# Fitting a minibinder to a charged and aromatic surface of a DUF4240 protein

This site on a DUF4240 domain-containing protein from Streptomyces poses a problem of mixed chemistry. Tryptophan, phenylalanine and aliphatic side chains share a mostly helical surface with arginines, a lysine and aspartates. A binder has to cover the greasy parts without stranding the charges beside them.

Target sequence: MEDPMLALEQRADFWDRPDGDWGDGVPEFDITREVRLKANSCYRLGSIALAREDWWFAECWLCGAMEADHPGAWFRFAALICRRGSRVFGGDGPDAYLRYLVEGAAGFGHGDAQRMRPLLEDRAVELPPFTSWEDPYYGPLILSALRSGISR

Starting binder, 80 residues: MDEEKFVQFLEIFLELMEEFLEYGDEEDLLLIKALIEFVMEYFDIDSPEEVIEKFREMAKELGLDPFDDEDYEDVLEKIQ

Modelled complex:
Amino acid sequence: MEDPMLALEQRADFWDRPDGDWGDGVPEFDITREVRLKANSCYRLGSIALAREDWWFAECWLCGAMEADHPGAWFRFAALICRRGSRVFGGDGPDAYLRYLVEGAAGFGHGDAQRMRPLLEDRAVELPPFTSWEDPYYGPLILSALRSGISR
Amino acid sequence: MDEEKFVQFLEIFLELMEEFLEYGDEEDLLLIKALIEFVMEYFDIDSPEEVIEKFREMAKELGLDPFDDEDYEDVLEKIQ
Repeated sequence: MEDPMLALEQRADFWDRPDGDWGDGVPEFDITREVRLKANSCYRLGSIALAREDWWFAECWLCGAMEADHPGAWFRFAALICRRGSRVFGGDGPDAYLRYLVEGAAGFGHGDAQRMRPLLEDRAVELPPFTSWEDPYYGPLILSALRSGISR
Repeated sequence: MDEEKFVQFLEIFLELMEEFLEYGDEEDLLLIKALIEFVMEYFDIDSPEEVIEKFREMAKELGLDPFDDEDYEDVLEKIQ
């Protein structure tokens, strides 16, 4: 049974805690569960690499987690491009790519990204204090980049 | 072999080893396993044992190996 009251914070815990016991009545590993556990490990390794500024590894692991629609990985990949600066990622540039990544994270259930959606449409939004964010470490960086453009 | 990338993997491995051995956090063990599986794929290495052996050899060459044989054997057993 899903637990929607426990919201995005518990979903983030679920993605950050690949424990071996997912509750009663799960007799063996589900292929979907195994994929999610591996995606969560990639997300965490990618996050370690991101903090170390090991850009190639951060990209590799976060992309691997994004392939499984890991919402935190989409969000932290947005943080990756913010930290690397204004380097062009194709014809549309990094600001367009940032918006694409934030919309992707929101679509897969990232609460901070969902709250930022008005900014993707150039609408003002009031956001709660950082202490209530799902990702208080990288959320402020992404917010700043959405409002002001990726730093050069 | 791309030695620069291998050293970067080694550094992450050593950090995870230290954290796991100090605190016993099962989440660090899962991360160690995932890292080793990635290294196996990236360098076309056949087994976790070989990855750990190569990590230990490189760590010793660089003067970075703070762990003893028992530590590595314990982790190797637990990730299989």

All structures and binding outcomes here are computed rather than measured.

In the starting model, the binder's first helix lays K5, Q8, F9 and I12 around the target's W56, F57 and W61, while binder E11 and E15 pair with target R52. The second helix brings E27 and L31 to the target's R44, and L35, F38 and Y42 to the tryptophans. Each design is compared with the incumbent, the best one so far.

## F9→W

With F9→W applied, predicted binding is reduced. F9, in the binder's first helix, rests against the target's F57 and W61, whereas the tryptophan variant cannot be placed reliably. The larger indole may not fit between those rings. The starting design remains the incumbent.

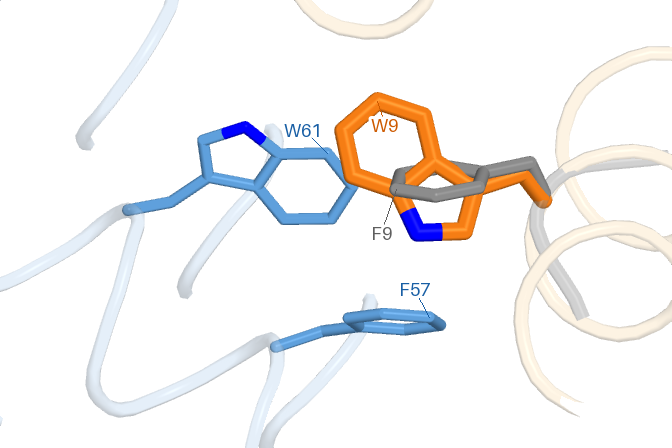
F9→W laid onto the earlier pose near target F57 and W61, with the old side chain gray, the new one orange and target residues blue. Dashes in these pictures mark polar contacts in a single prediction; some don't hold up in repeat predictions, and the text doesn't count them.

## I12→V

Relative to the incumbent, I12→V is predicted to bind worse. I12, about a turn further along, touches the target's R52 and W61. With valine the docking is uncertain, so I can only infer that a side chain one carbon smaller fills the space too poorly. Isoleucine stays.

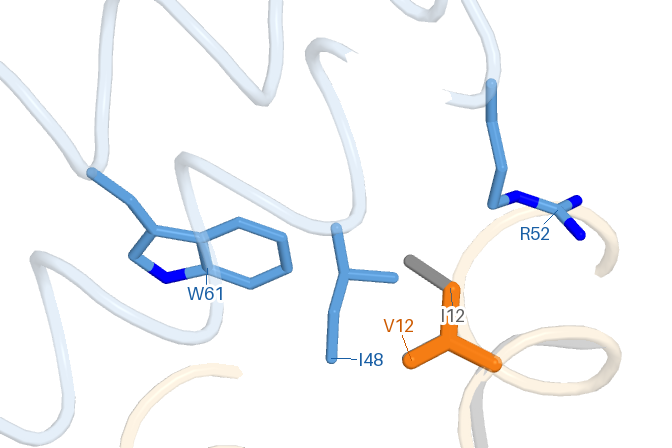
I12→V laid onto the earlier pose near target I48, R52 and W61.

## L31→D

Following L31→D, the binder is predicted to bind much more strongly. Leucine, in the second helix, lies against the target's S41, R44 and L45. Aspartate gives up L45 but hydrogen-bonds to S41 and forms a salt bridge with R44, plausibly satisfying polar groups that leucine merely covered. Elsewhere, binder I12 gains target I48, and binder E37 pairs with target K38. This design becomes the incumbent.

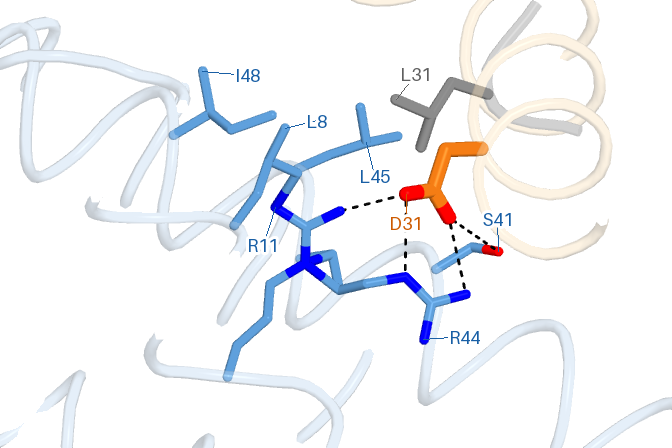
L31→D with target S41, R44, L45 and I48.

## D31→E

With D31→E applied, binding is expected to fall sharply. The charge is unchanged, yet aspartate's well-defined bonds to target S41 and R44 give way to a complex with no dependable arrangement. The extra methylene presumably carries the carboxylate past the spot where it can serve both partners. D31 is retained.

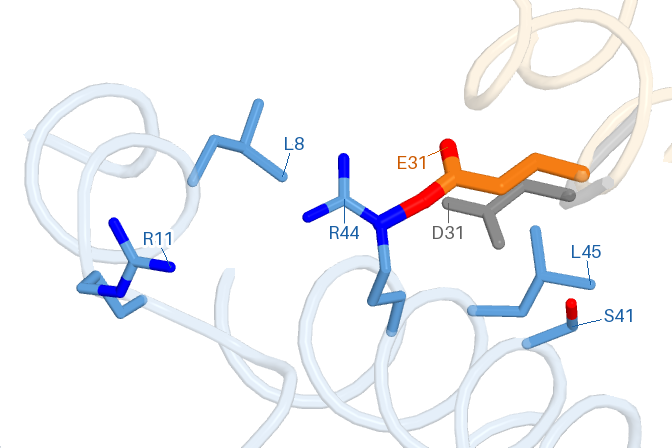
D31→E with target R11, S41, R44 and L45.

## Y23→R

Relative to the incumbent, Y23→R is predicted to bind about the same. Neither side chain at this first-helix position holds a steady contact with the target, which may explain the indifference. Binder I12 loses its contact with target I48 at no evident cost. Tyrosine stays.

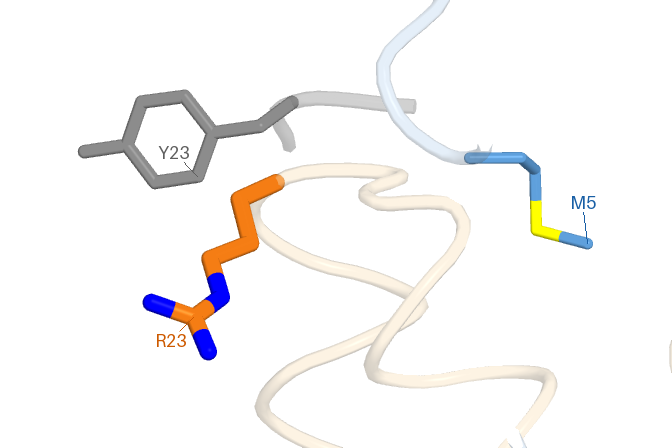
Y23→R with target M5.

## I12→L

Following I12→L, modelled binding is much stronger. Isoleucine in the incumbent touches the target's I48 and R52, while leucine turns to L45. The binder also loses the E11 salt bridge to target R52 and the L35 contact with target L45, so the contacts alone hardly explain the gain. Leucine branches further from the backbone than isoleucine or valine and favors helices, and either property could help. L12 joins D31 in the new incumbent.

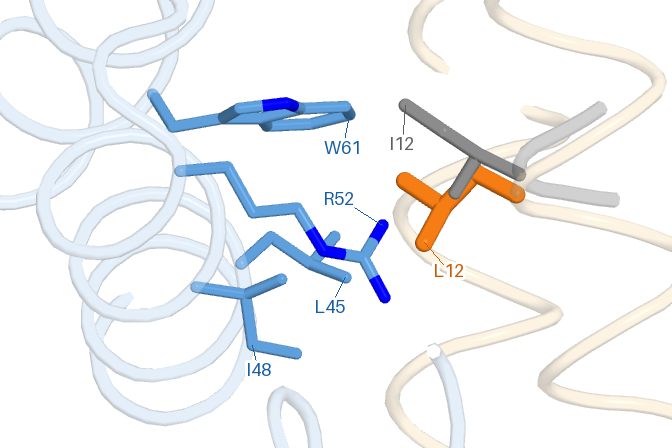
I12→L with target L45, I48, R52 and W61.

## Q8→K and E19→Y

With Q8→K and E19→Y applied, predicted binding is maintained. In the first helix, lysine keeps glutamine's contact with target F57 and adds a salt bridge to D54, in a target loop. Tyrosine reaches the target's L8, where glutamate had no steady partner. These contacts look sensible but yield no net benefit, and the pair is not kept.

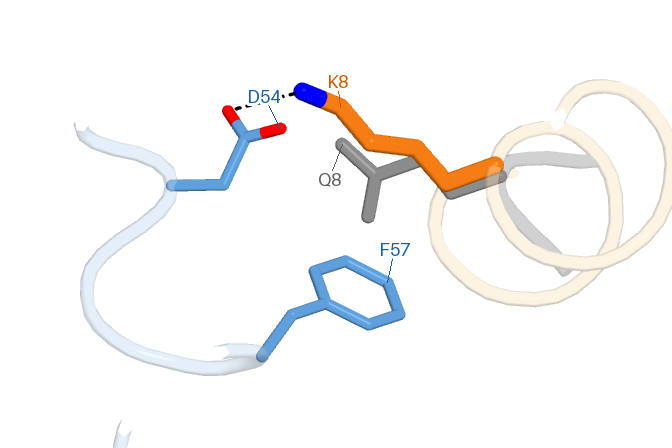
Q8→K with target D54 and F57.

## Q8→K and F9→L

Relative to the incumbent, Q8→K with F9→L is predicted to bind better. K8 again lies along target F57 and pairs with D54. L9 retains phenylalanine's contacts with target F57 and W61 but lets go of W56, which binder F38 picks up. Binder L12 now also meets target I48 and W61.

A smaller residue at position 9 may let the helices settle closer, consistent with tryptophan's poorer showing. But F9→L is never tested alone, so the credit belongs to the pair. Both replacements are carried forward.

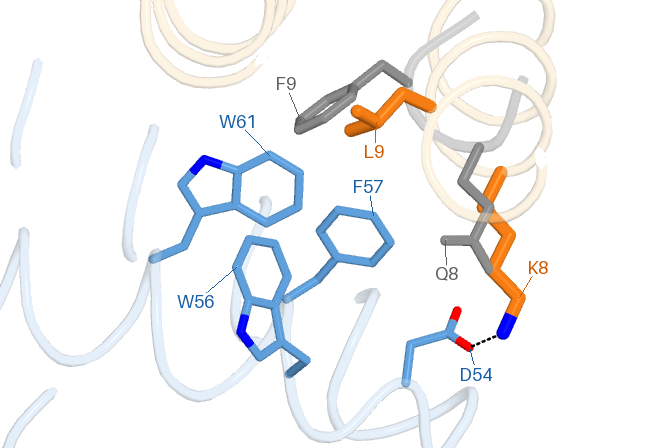
Q8→K and F9→L with target D54, W56, F57 and W61.

## E27→I and L30→F

Following E27→I and L30→F, the binder is expected to bind about as strongly as before. In the second helix, isoleucine still touches target R44 and removes an acid lying close to target D16. Phenylalanine adds contact with target L37 and preserves the backbone hydrogen bond from position 30 to target S41. Binder D31, however, loses some nonpolar contact with R44. Gains and losses may cancel, and the incumbent stands.

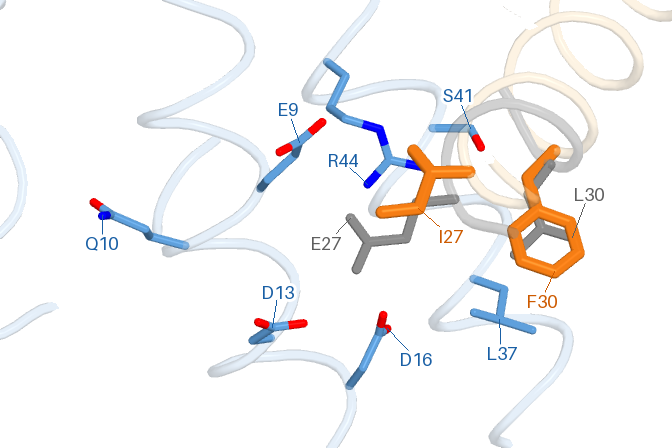
E27→I and L30→F with target D16, L37, S41 and R44.

## Y42→K

With Y42→K applied, modelled binding is maintained. Both side chains lie against the target's W56 from the second helix. Lysine's methylene chain can cover an indole, so an aromatic ring seems dispensable here. With nothing gained, Y42 remains.

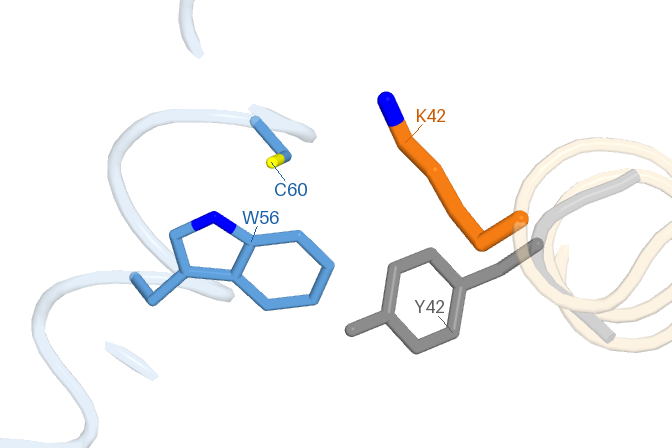
Y42→K with target W56 and C60.

## E15→Q and E19→Q

Relative to the incumbent, E15→Q with E19→Q is expected to bind about the same. At position 15 the salt bridge to target R52 becomes a hydrogen bond, and position 19 has no lasting partner either way. A neutral amide appears to serve this arginine adequately. Neither replacement is adopted.

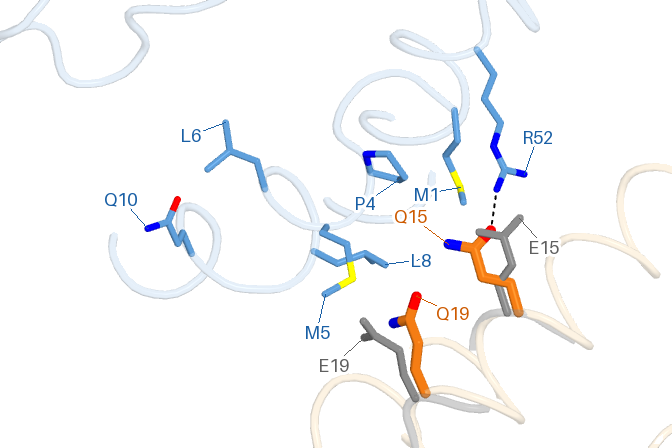
E15→Q and E19→Q with target M5, L8 and R52.

## E27→T

Following E27→T, predicted binding is essentially as before. Threonine keeps the contact with target R44 and removes the like charge near target D16. That repulsion seems to cost little, or else is offset by attraction to the arginine. E27 stays.

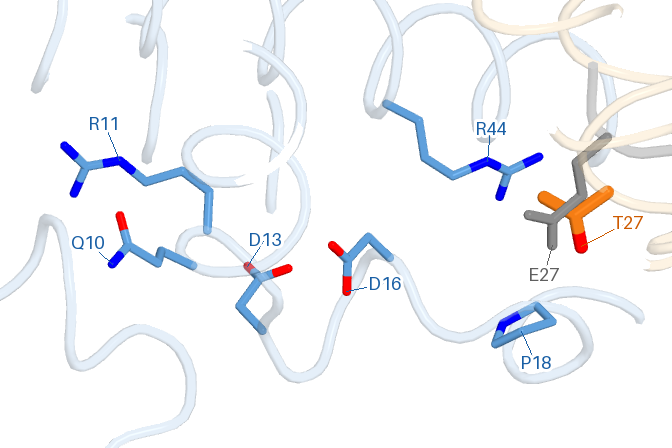
E27→T with target D16 and R44.

## L35→A

With L35→A applied, computed binding is maintained. Leucine in the second helix leans on target W61, whereas alanine only grazes W61 and L45. Binder L9 and L12 also lose W61, while binder D31 gains L45. The contacts do not explain why so much loss around the tryptophan is tolerated. The incumbent is unchanged.

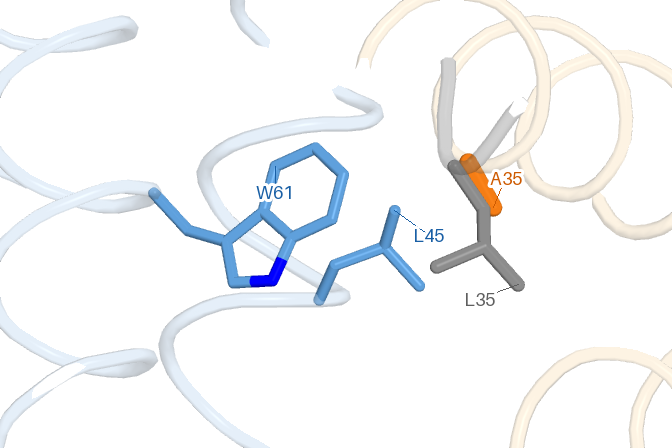
L35→A with target L45 and W61.

## E19→D

Relative to the incumbent, E19→D is predicted to bind about the same. Neither acid engages the target persistently, so shortening this first-helix side chain has little to disturb. Glutamate is retained.

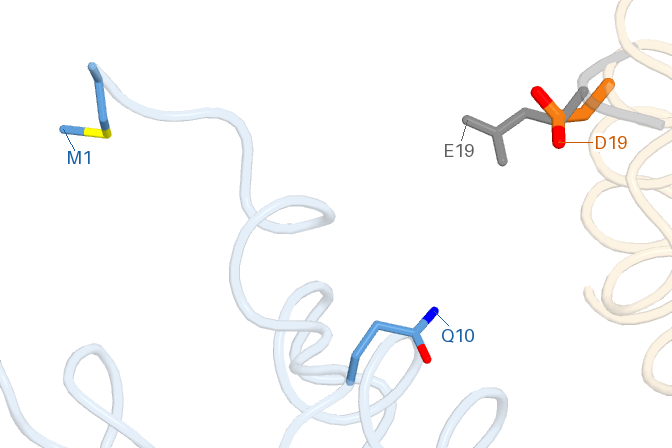
E19→D with target M1 and Q10.

## A34→E

Following A34→E, the binder is predicted to bind about as strongly as before. Alanine, in the second helix, just brushes target S41 and L45. Glutamate extends across the target's K38, S41, C42 and L45 and forms a salt bridge with K38. The price of stripping water from a carboxylate may consume what those contacts earn. A34 stays.

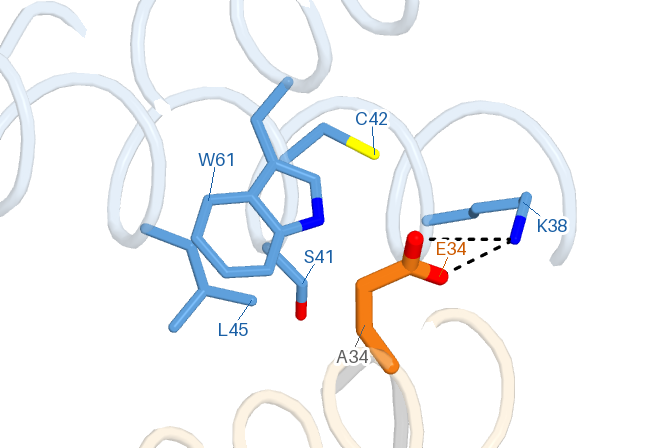
A34→E with target K38, S41, C42 and L45.

## E15→M

With E15→M applied, binding is expected to hold steady. The binder exchanges its salt bridge to target R52 for a nonpolar contact with target I48. Together with the glutamine design, this suggests that position 15 does not depend on its charge. The replacement is not kept.

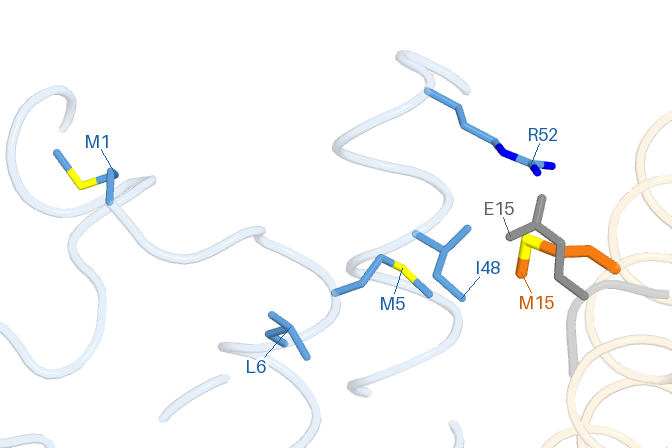
E15→M with target I48 and R52.

## E27→D

Relative to the incumbent, E27→D has about the same computed affinity. Aspartate adds a salt bridge to the existing contact with target R44, but remains close to target D16. Since binder D31 already pairs with that arginine, another acid may have little to offer. The incumbent stands.

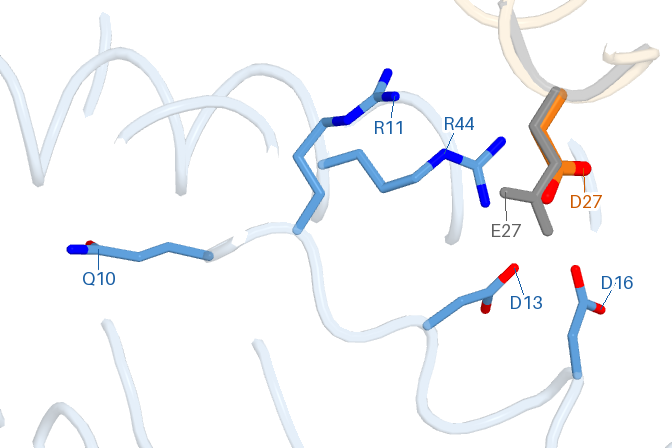
E27→D with target R11, D16 and R44.

## What the predictions favor

The best design overall carries Q8→K, F9→L, I12→L and L31→D. It is predicted to bind far better than the start, with a confidently modelled interface.

Final sequence: MDEEKFVKLLELFLELMEEFLEYGDEEDLLDIKALIEFVMEYFDIDSPEEVIEKFREMAKELGLDPFDDEDYEDVLEKIQ

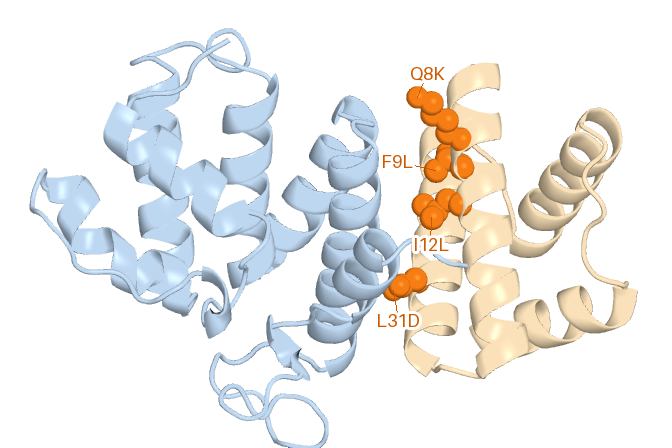
The final complex, with the target pale blue, the binder pale orange and side chains that differ from the start as orange spheres.

The predictions favor a short acid at binder position 31, serving the target's S41 and R44 together, and leucine at 12, beside target I48 and W61. They also favor lysine at 8 and leucine at 9 as a pair, reaching target D54, F57 and W61. Binder K5 and F38 cover the target's aromatic patch and binder E37 pairs with target K38, although none of these is tested by replacement.

Binder positions 15, 19, 23, 27, 30, 34, 35 and 42 tolerate the replacements tried, and new contacts there bring no clear predicted gain. The things to avoid are tryptophan at 9, valine at 12, and glutamate or the original leucine at 31. At the sensitive positions, this target appears to want the right length and branching as well as the right charge or hydrophobicity.